# A minibinder's interface with a Bacteroidia nucleotidyltransferase domain-containing protein

The target was a nucleotidyltransferase domain-containing protein from Bacteroidia.

Target sequence: MNRQHINDLDNEIVKRLKPLKPLRIILFGSYAYGTPTDNSDIDICIVMEKVKSKIEEKRKARKLLKGLPIAKDILIPSKSEYDFYKDEFGSVYMDIDKKGKLLWSNT

Starting binder: MLSREEKAERIRRAYRRHYEREARELERDMRRIPGITPEQIAADIEELKREVEEDLRAALARL

Co-folded model of the target and the binder:
């Protein structure tokens, strides 16, 4: 995937996810940290103020992102979950907080 | 150098692996919901499948 397609995809992800009213949208994993392969998913962390049902919020996110030409793995933590685990050794949220590519922030 | 057909096959395999992971994770998470039925799980899995198929079609169209 060339650089123009990467930038276009990042922008489209942000645009499509705005209706969820996220606090932050962060890419992580091999897509964000290096050279993605043909088998690479895009890993997306969507930090929300509150999450009543992760399954339902994930379903909403999948519907908003449907039809993008890449496989998507979605994490959708509440702010309190993200903040609690970002300092936990071995946590995926520590990696996201330290190495993730911030696409968008509410503030 | 891969042919167009060989690239498409690699993409299809990648999306099948993705679907299988996501479907297993979704079923696992849904089974933890009190009162969940097999029919509700199957409906969500079918919706996931359709979404992954649409994503795959978009990826193949870019070949």

Every structure and binding outcome described here came from computation, not from experimental measurement.

## Side chains along the binder's two helices

Round 1 made E47D in helix 2, and predicted binding was essentially unchanged. Binder E47 had formed salt bridges with target R59 and K63, whereas the shorter aspartate held no steady contact. Those bridges therefore seemed to contribute little. The starting binder remained the working design.

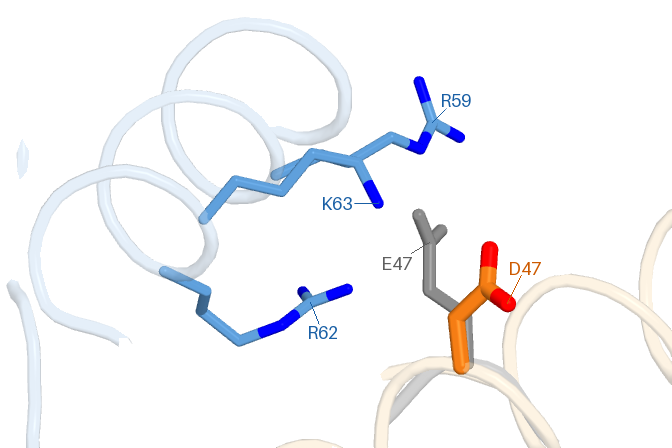
E47D beside target R59, R62 and K63, with the old side chain gray, the new one orange and target residues blue. Each close-up shows one of several predicted models, with close polar atoms joined by dashes; the text follows the consensus of the predictions, so the two can differ.

Round 2 combined Y15I+E51Q+E54D+R62I, and predicted affinity fell sharply. In helix 1, Y15 had rested against target I70 and A71 and hydrogen-bonded to their backbone, while isoleucine only grazed A71. In helix 2, Q51 lost the salt bridge to target R62, D54 kept target K66 but lost G67, and I62 lost a hydrogen bond to target H5. No single loss could be blamed.

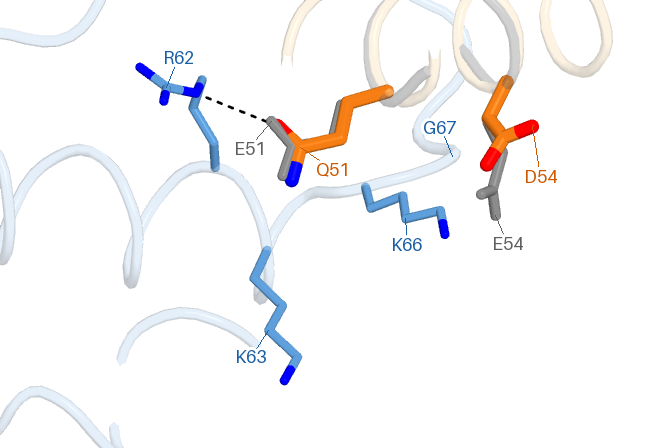
E51Q+E54D with target R62, K63, K66 and G67.

With R10G+R21K+I33Y+R62E in round 3, the modelled interaction got much weaker. Binder R10 had brushed target N39, R21 had paired with target D41 and D73, loop residue I33 had touched target I55, and binder R62 had met target H5 and P69. The variant could not be placed reliably, so its contacts offered no explanation.

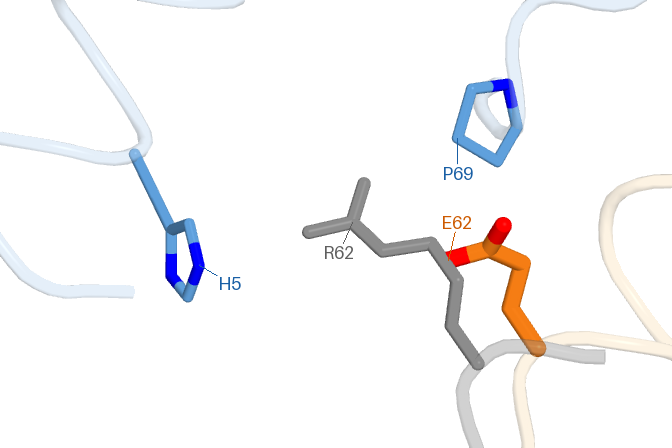
Binder R62E with target H5 and P69.

## The target's P69 loop and its D41 and D73 pair

Round 4 tried A58G in helix 2, and predicted binding was greatly reduced. The alanine's methyl group had sat against target P69, but the glycine variant had no dependable binding position. Glycine removes that methyl and makes the backbone more flexible, so both packing and helix stability may have suffered.

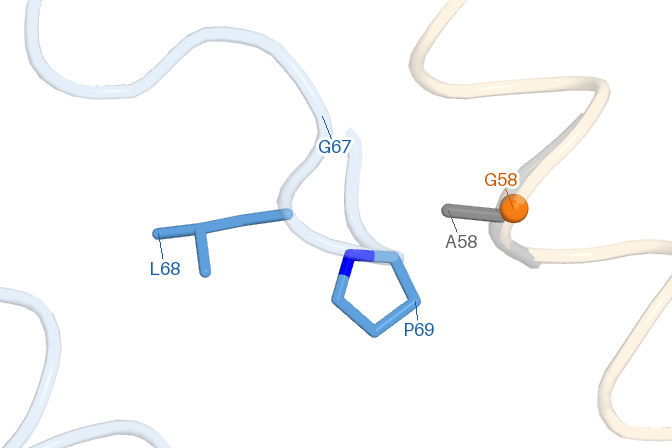
A58G laid onto the earlier design's pose, with target G67, L68 and P69.

In round 5, H18R+E22R+D55R+A59L gave far lower predicted affinity. Binder H18 had hydrogen-bonded to target D73, with binder E22 nearby. Binder D55 had engaged target K72 and the G67 backbone, and binder A59 had touched target P69. The new arrangement was uncertain. Three added arginines may have suited this lysine- and arginine-rich surface poorly, but their effects were not separated from the leucine's.

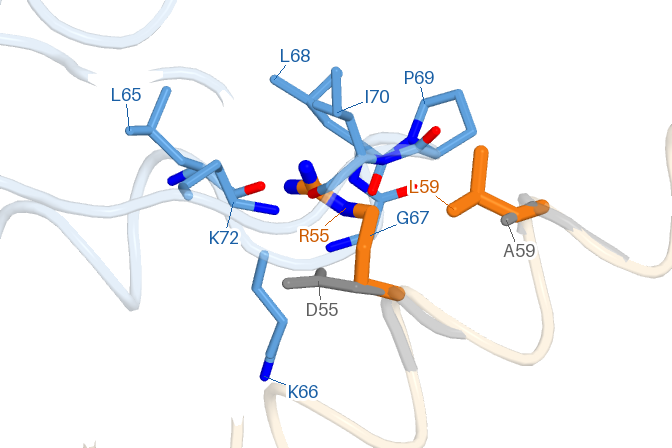
D55R+A59L laid onto the earlier design's pose, near target G67, P69 and K72.

Round 6 introduced R21E in helix 1, and predicted affinity fell steeply. The arginine had formed salt bridges with target D41 and D73. Glutamate might have been repelled by those acids, although no trustworthy complex emerged to show it.

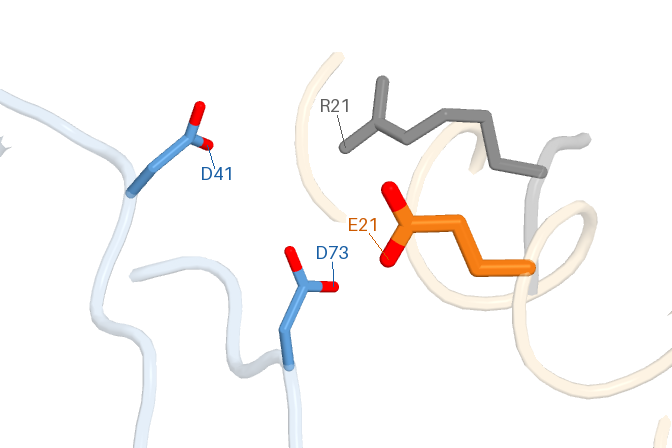
R21E with target D41 and D73.

A58D, in round 7, was expected to reduce affinity. The binder adopted a different pose, in which position 58 left target P69 and only skimmed target S30. A carboxylate was probably a poor replacement for a methyl group against proline's nonpolar ring.

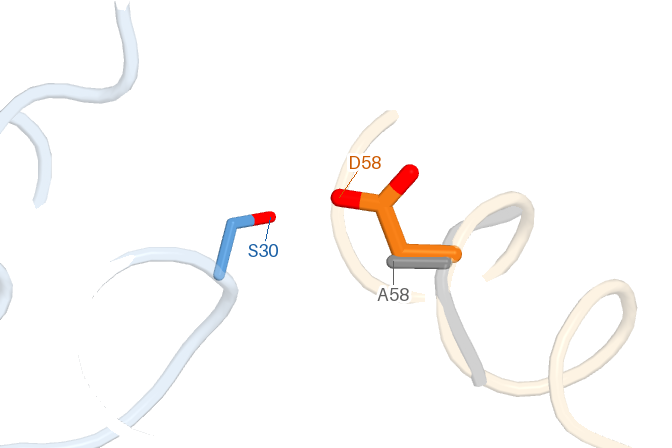
A58D near target S30, with the old binder laid onto the new pose.

Round 8 tested R21Q, and the modelled interaction became far weaker. Neutral glutamine could not reproduce the salt bridges to target D41 and D73, and the binder's placement was again unresolved. Charge repulsion alone thus could not account for the results at this position.

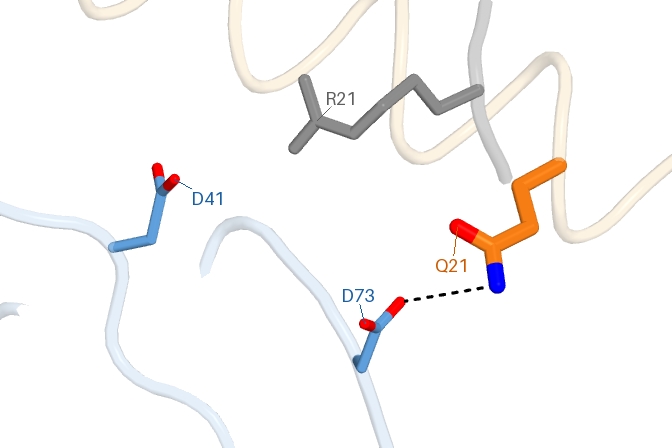
R21Q with target D41 and D73.

## Helix 2 and the residues facing target D73

Round 9 made R50Q in helix 2, and predicted affinity rose. Neither side chain made lasting contact with the target, and binder H18 lost its hydrogen bond to target D73, so the contacts did not explain the gain. Removing a positive charge may have eased the approach to a basic surface. R50Q entered the working design.

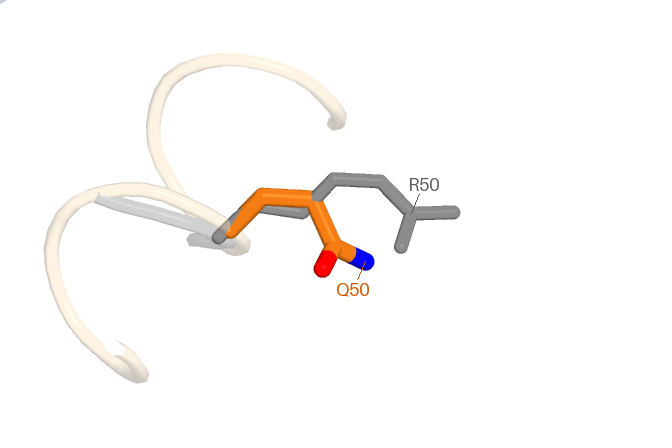
R50Q, with no target residue close enough to be drawn.

Predicted binding was reduced by D55Y in round 10. The helix 2 aspartate had hydrogen-bonded to the backbone of target G67 and paired with target K72. Tyrosine instead lay against target Y85 and Y93 in a different pose. The small acid had probably helped hold the original alignment, which a bulky neutral ring could not do.

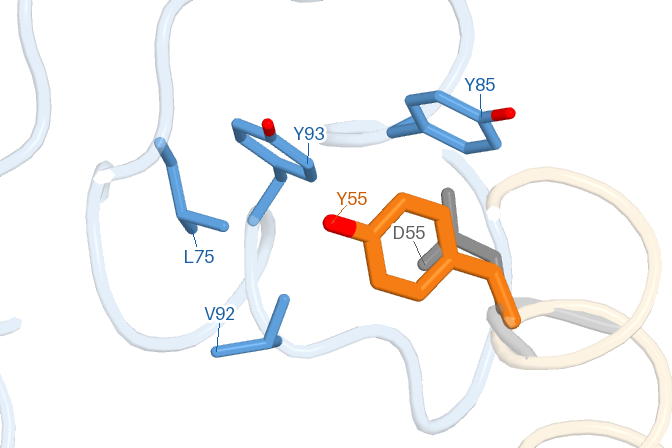
D55Y with target L75, Y85, V92 and Y93, the old binder laid onto the new pose.

Round 11 placed E22H in helix 1, leaving predicted affinity about the same. The glutamate had sat near the like charge of target D73, and histidine hydrogen-bonded to that residue instead. The tidier local chemistry brought no net benefit, and the working design kept E22.

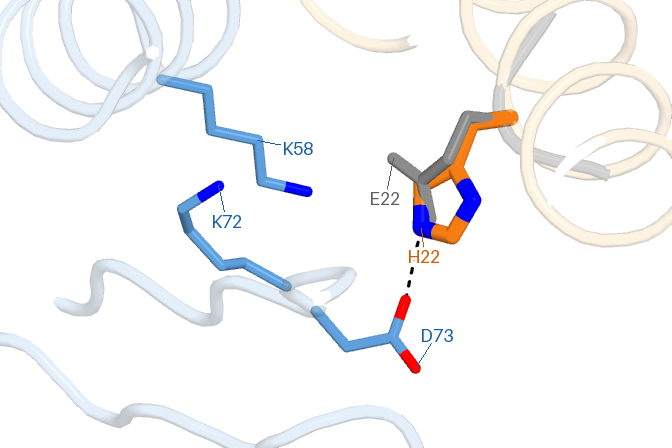
E22H with target K58, K72 and D73.

After A59V in round 12, predicted affinity was much lower. This helix 2 position still touched target P69, but the binder shifted. Its A14 moved from target N39 to S40, while its Y15 and H18 each gave up a contact with target A71 and gained a hydrogen bond to K72. Valine branches close to the backbone, which may have crowded the loop or strained the helix.

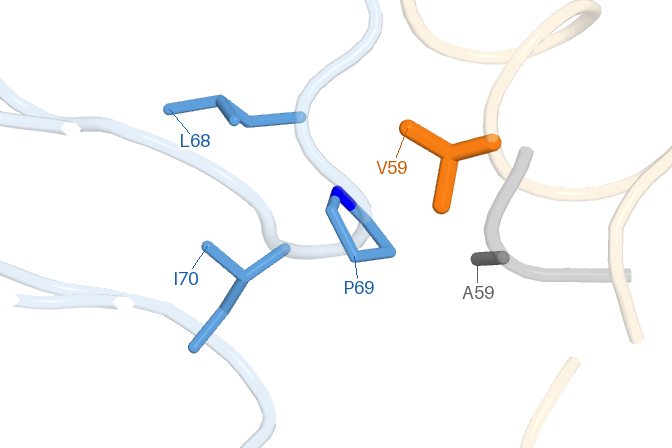
A59V with target L68, P69 and I70.

Round 13 tried A58P, and predicted binding was strongly reduced. Contact with target P69 survived, and binder H18 and R62 gained hydrogen bonds to target D73 and the P69 backbone, respectively, although binder E54 lost target G67. Proline lacks the amide hydrogen that a helix uses, so the cost plausibly lay in helix 2 itself.

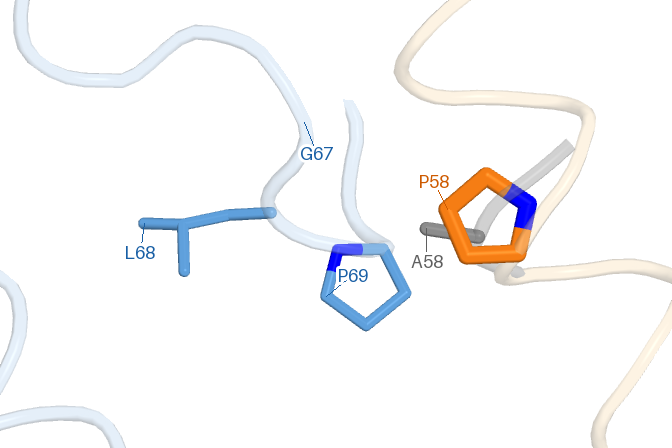
A58P with target G67, L68 and P69.

R21N in round 14 left predicted binding roughly unchanged. The salt bridges to target D41 and D73 vanished, and asparagine made no stable contact in their place. The bridges therefore seemed dispensable here, and the contacts did not explain why glutamine had fared so much worse, though that test had preceded R50Q. The working design retained R21.

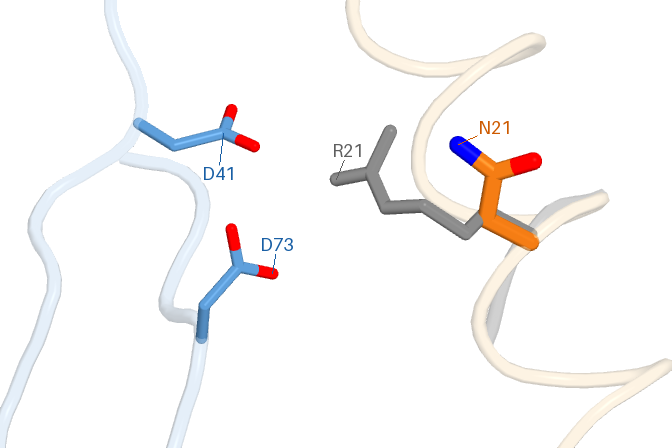
R21N with target D41 and D73.

## The target's stretch from R62 to A71

Round 15 introduced Y15F in helix 1, and the modelled interaction got stronger. Without the hydroxyl, the hydrogen bonds to the backbone of target I70 and A71 disappeared, but the ring still lay against both residues. Binder H18 also regained its hydrogen bond to target D73. Aromatic packing seemed to be what mattered, consistent with isoleucine's poor contact in round 2. Y15F was carried forward.

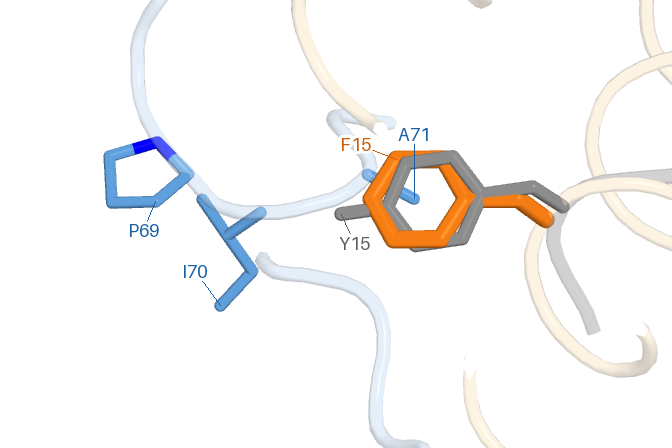
Y15F with target P69, I70 and A71.

Round 16 made R62T near the end of helix 2, and predicted affinity held about level. Threonine lost the hydrogen bond to target H5 but stayed against target P69, suggesting that the bond added little. The mutation was not kept.

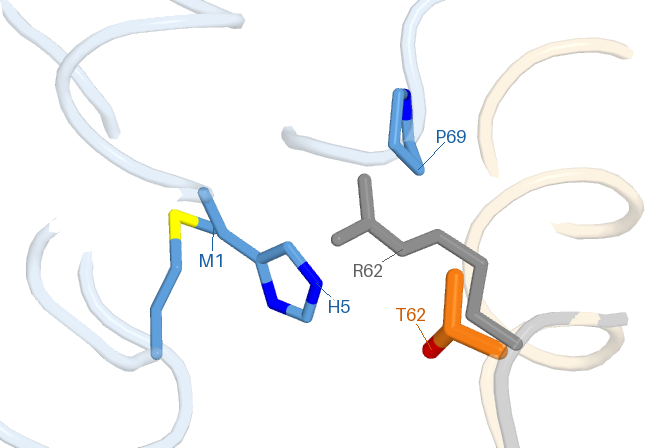
Binder R62T with target M1, H5 and P69.

Round 17 combined M1G+E51D+A59R+R62L, and predicted binding was improved. Binder position 1 had no steady contact before or after. Binder E51 had formed a salt bridge only with target R62, whereas D51 paired with target R62, K63 and K66. Binder R59 and L62 both maintained packing against target P69. Elsewhere, binder E47 gained a bridge to target R62, and binder D44 lost its bridge to target R59. Better charge pairing was a plausible cause, but no mutation was tested alone. All four joined the working design.

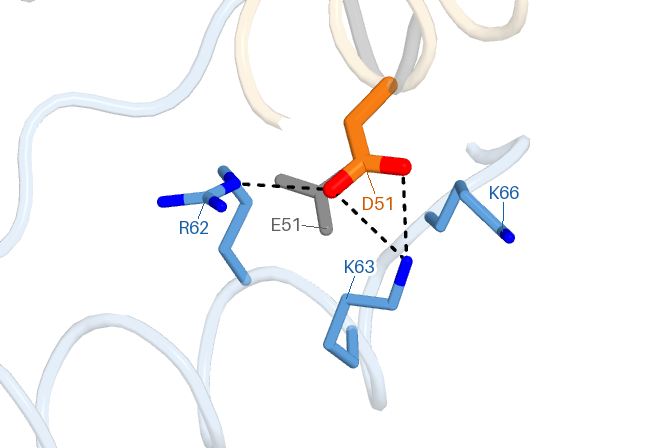
E51D with target R62, K63 and K66.

## What this target wants from a binder

The best design carried M1G+Y15F+R50Q+E51D+A59R+R62L. Its predicted affinity was far higher than the starting binder's, and its interface was modelled with confidence.

Final binder: GLSREEKAERIRRAFRRHYEREARELERDMRRIPGITPEQIAADIEELKQDVEEDLRARLALL

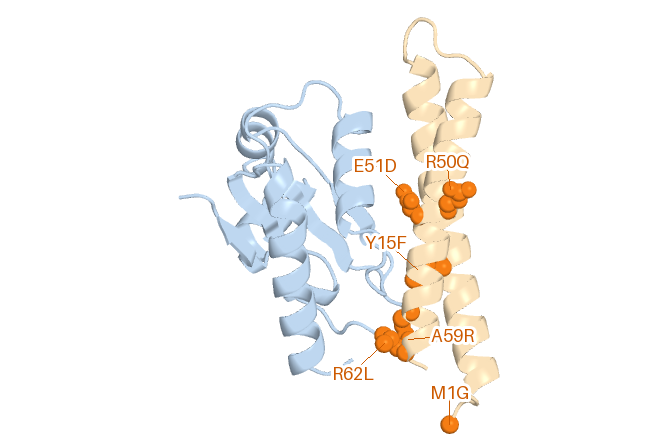
The whole final complex, with the target pale blue, the binder pale orange and side chains that differ from the start as orange spheres.

On helix 1, the predictions favored an aromatic ring at position 15 against target I70 and A71, with phenylalanine preferred to tyrosine, and kept H18 beside target D73. Position 21 accepted arginine or asparagine, while glutamate and glutamine were choices to avoid.

On helix 2, they favored acids facing the target's basic residues: D51 toward target R62, K63 and K66, and D55 toward target K72 and the G67 backbone. Away from direct contact, binder position 50 did better with glutamine than with arginine.

Around target P69, the predictions favored alanine at binder position 58 over glycine, aspartate and proline. Binder position 59 accommodated alanine or, alongside other mutations, arginine, and binder position 62 tolerated threonine or, in that same combination, leucine. The predictions argued against valine at 59 and tyrosine at 55, both of which moved the binder and lowered its predicted affinity.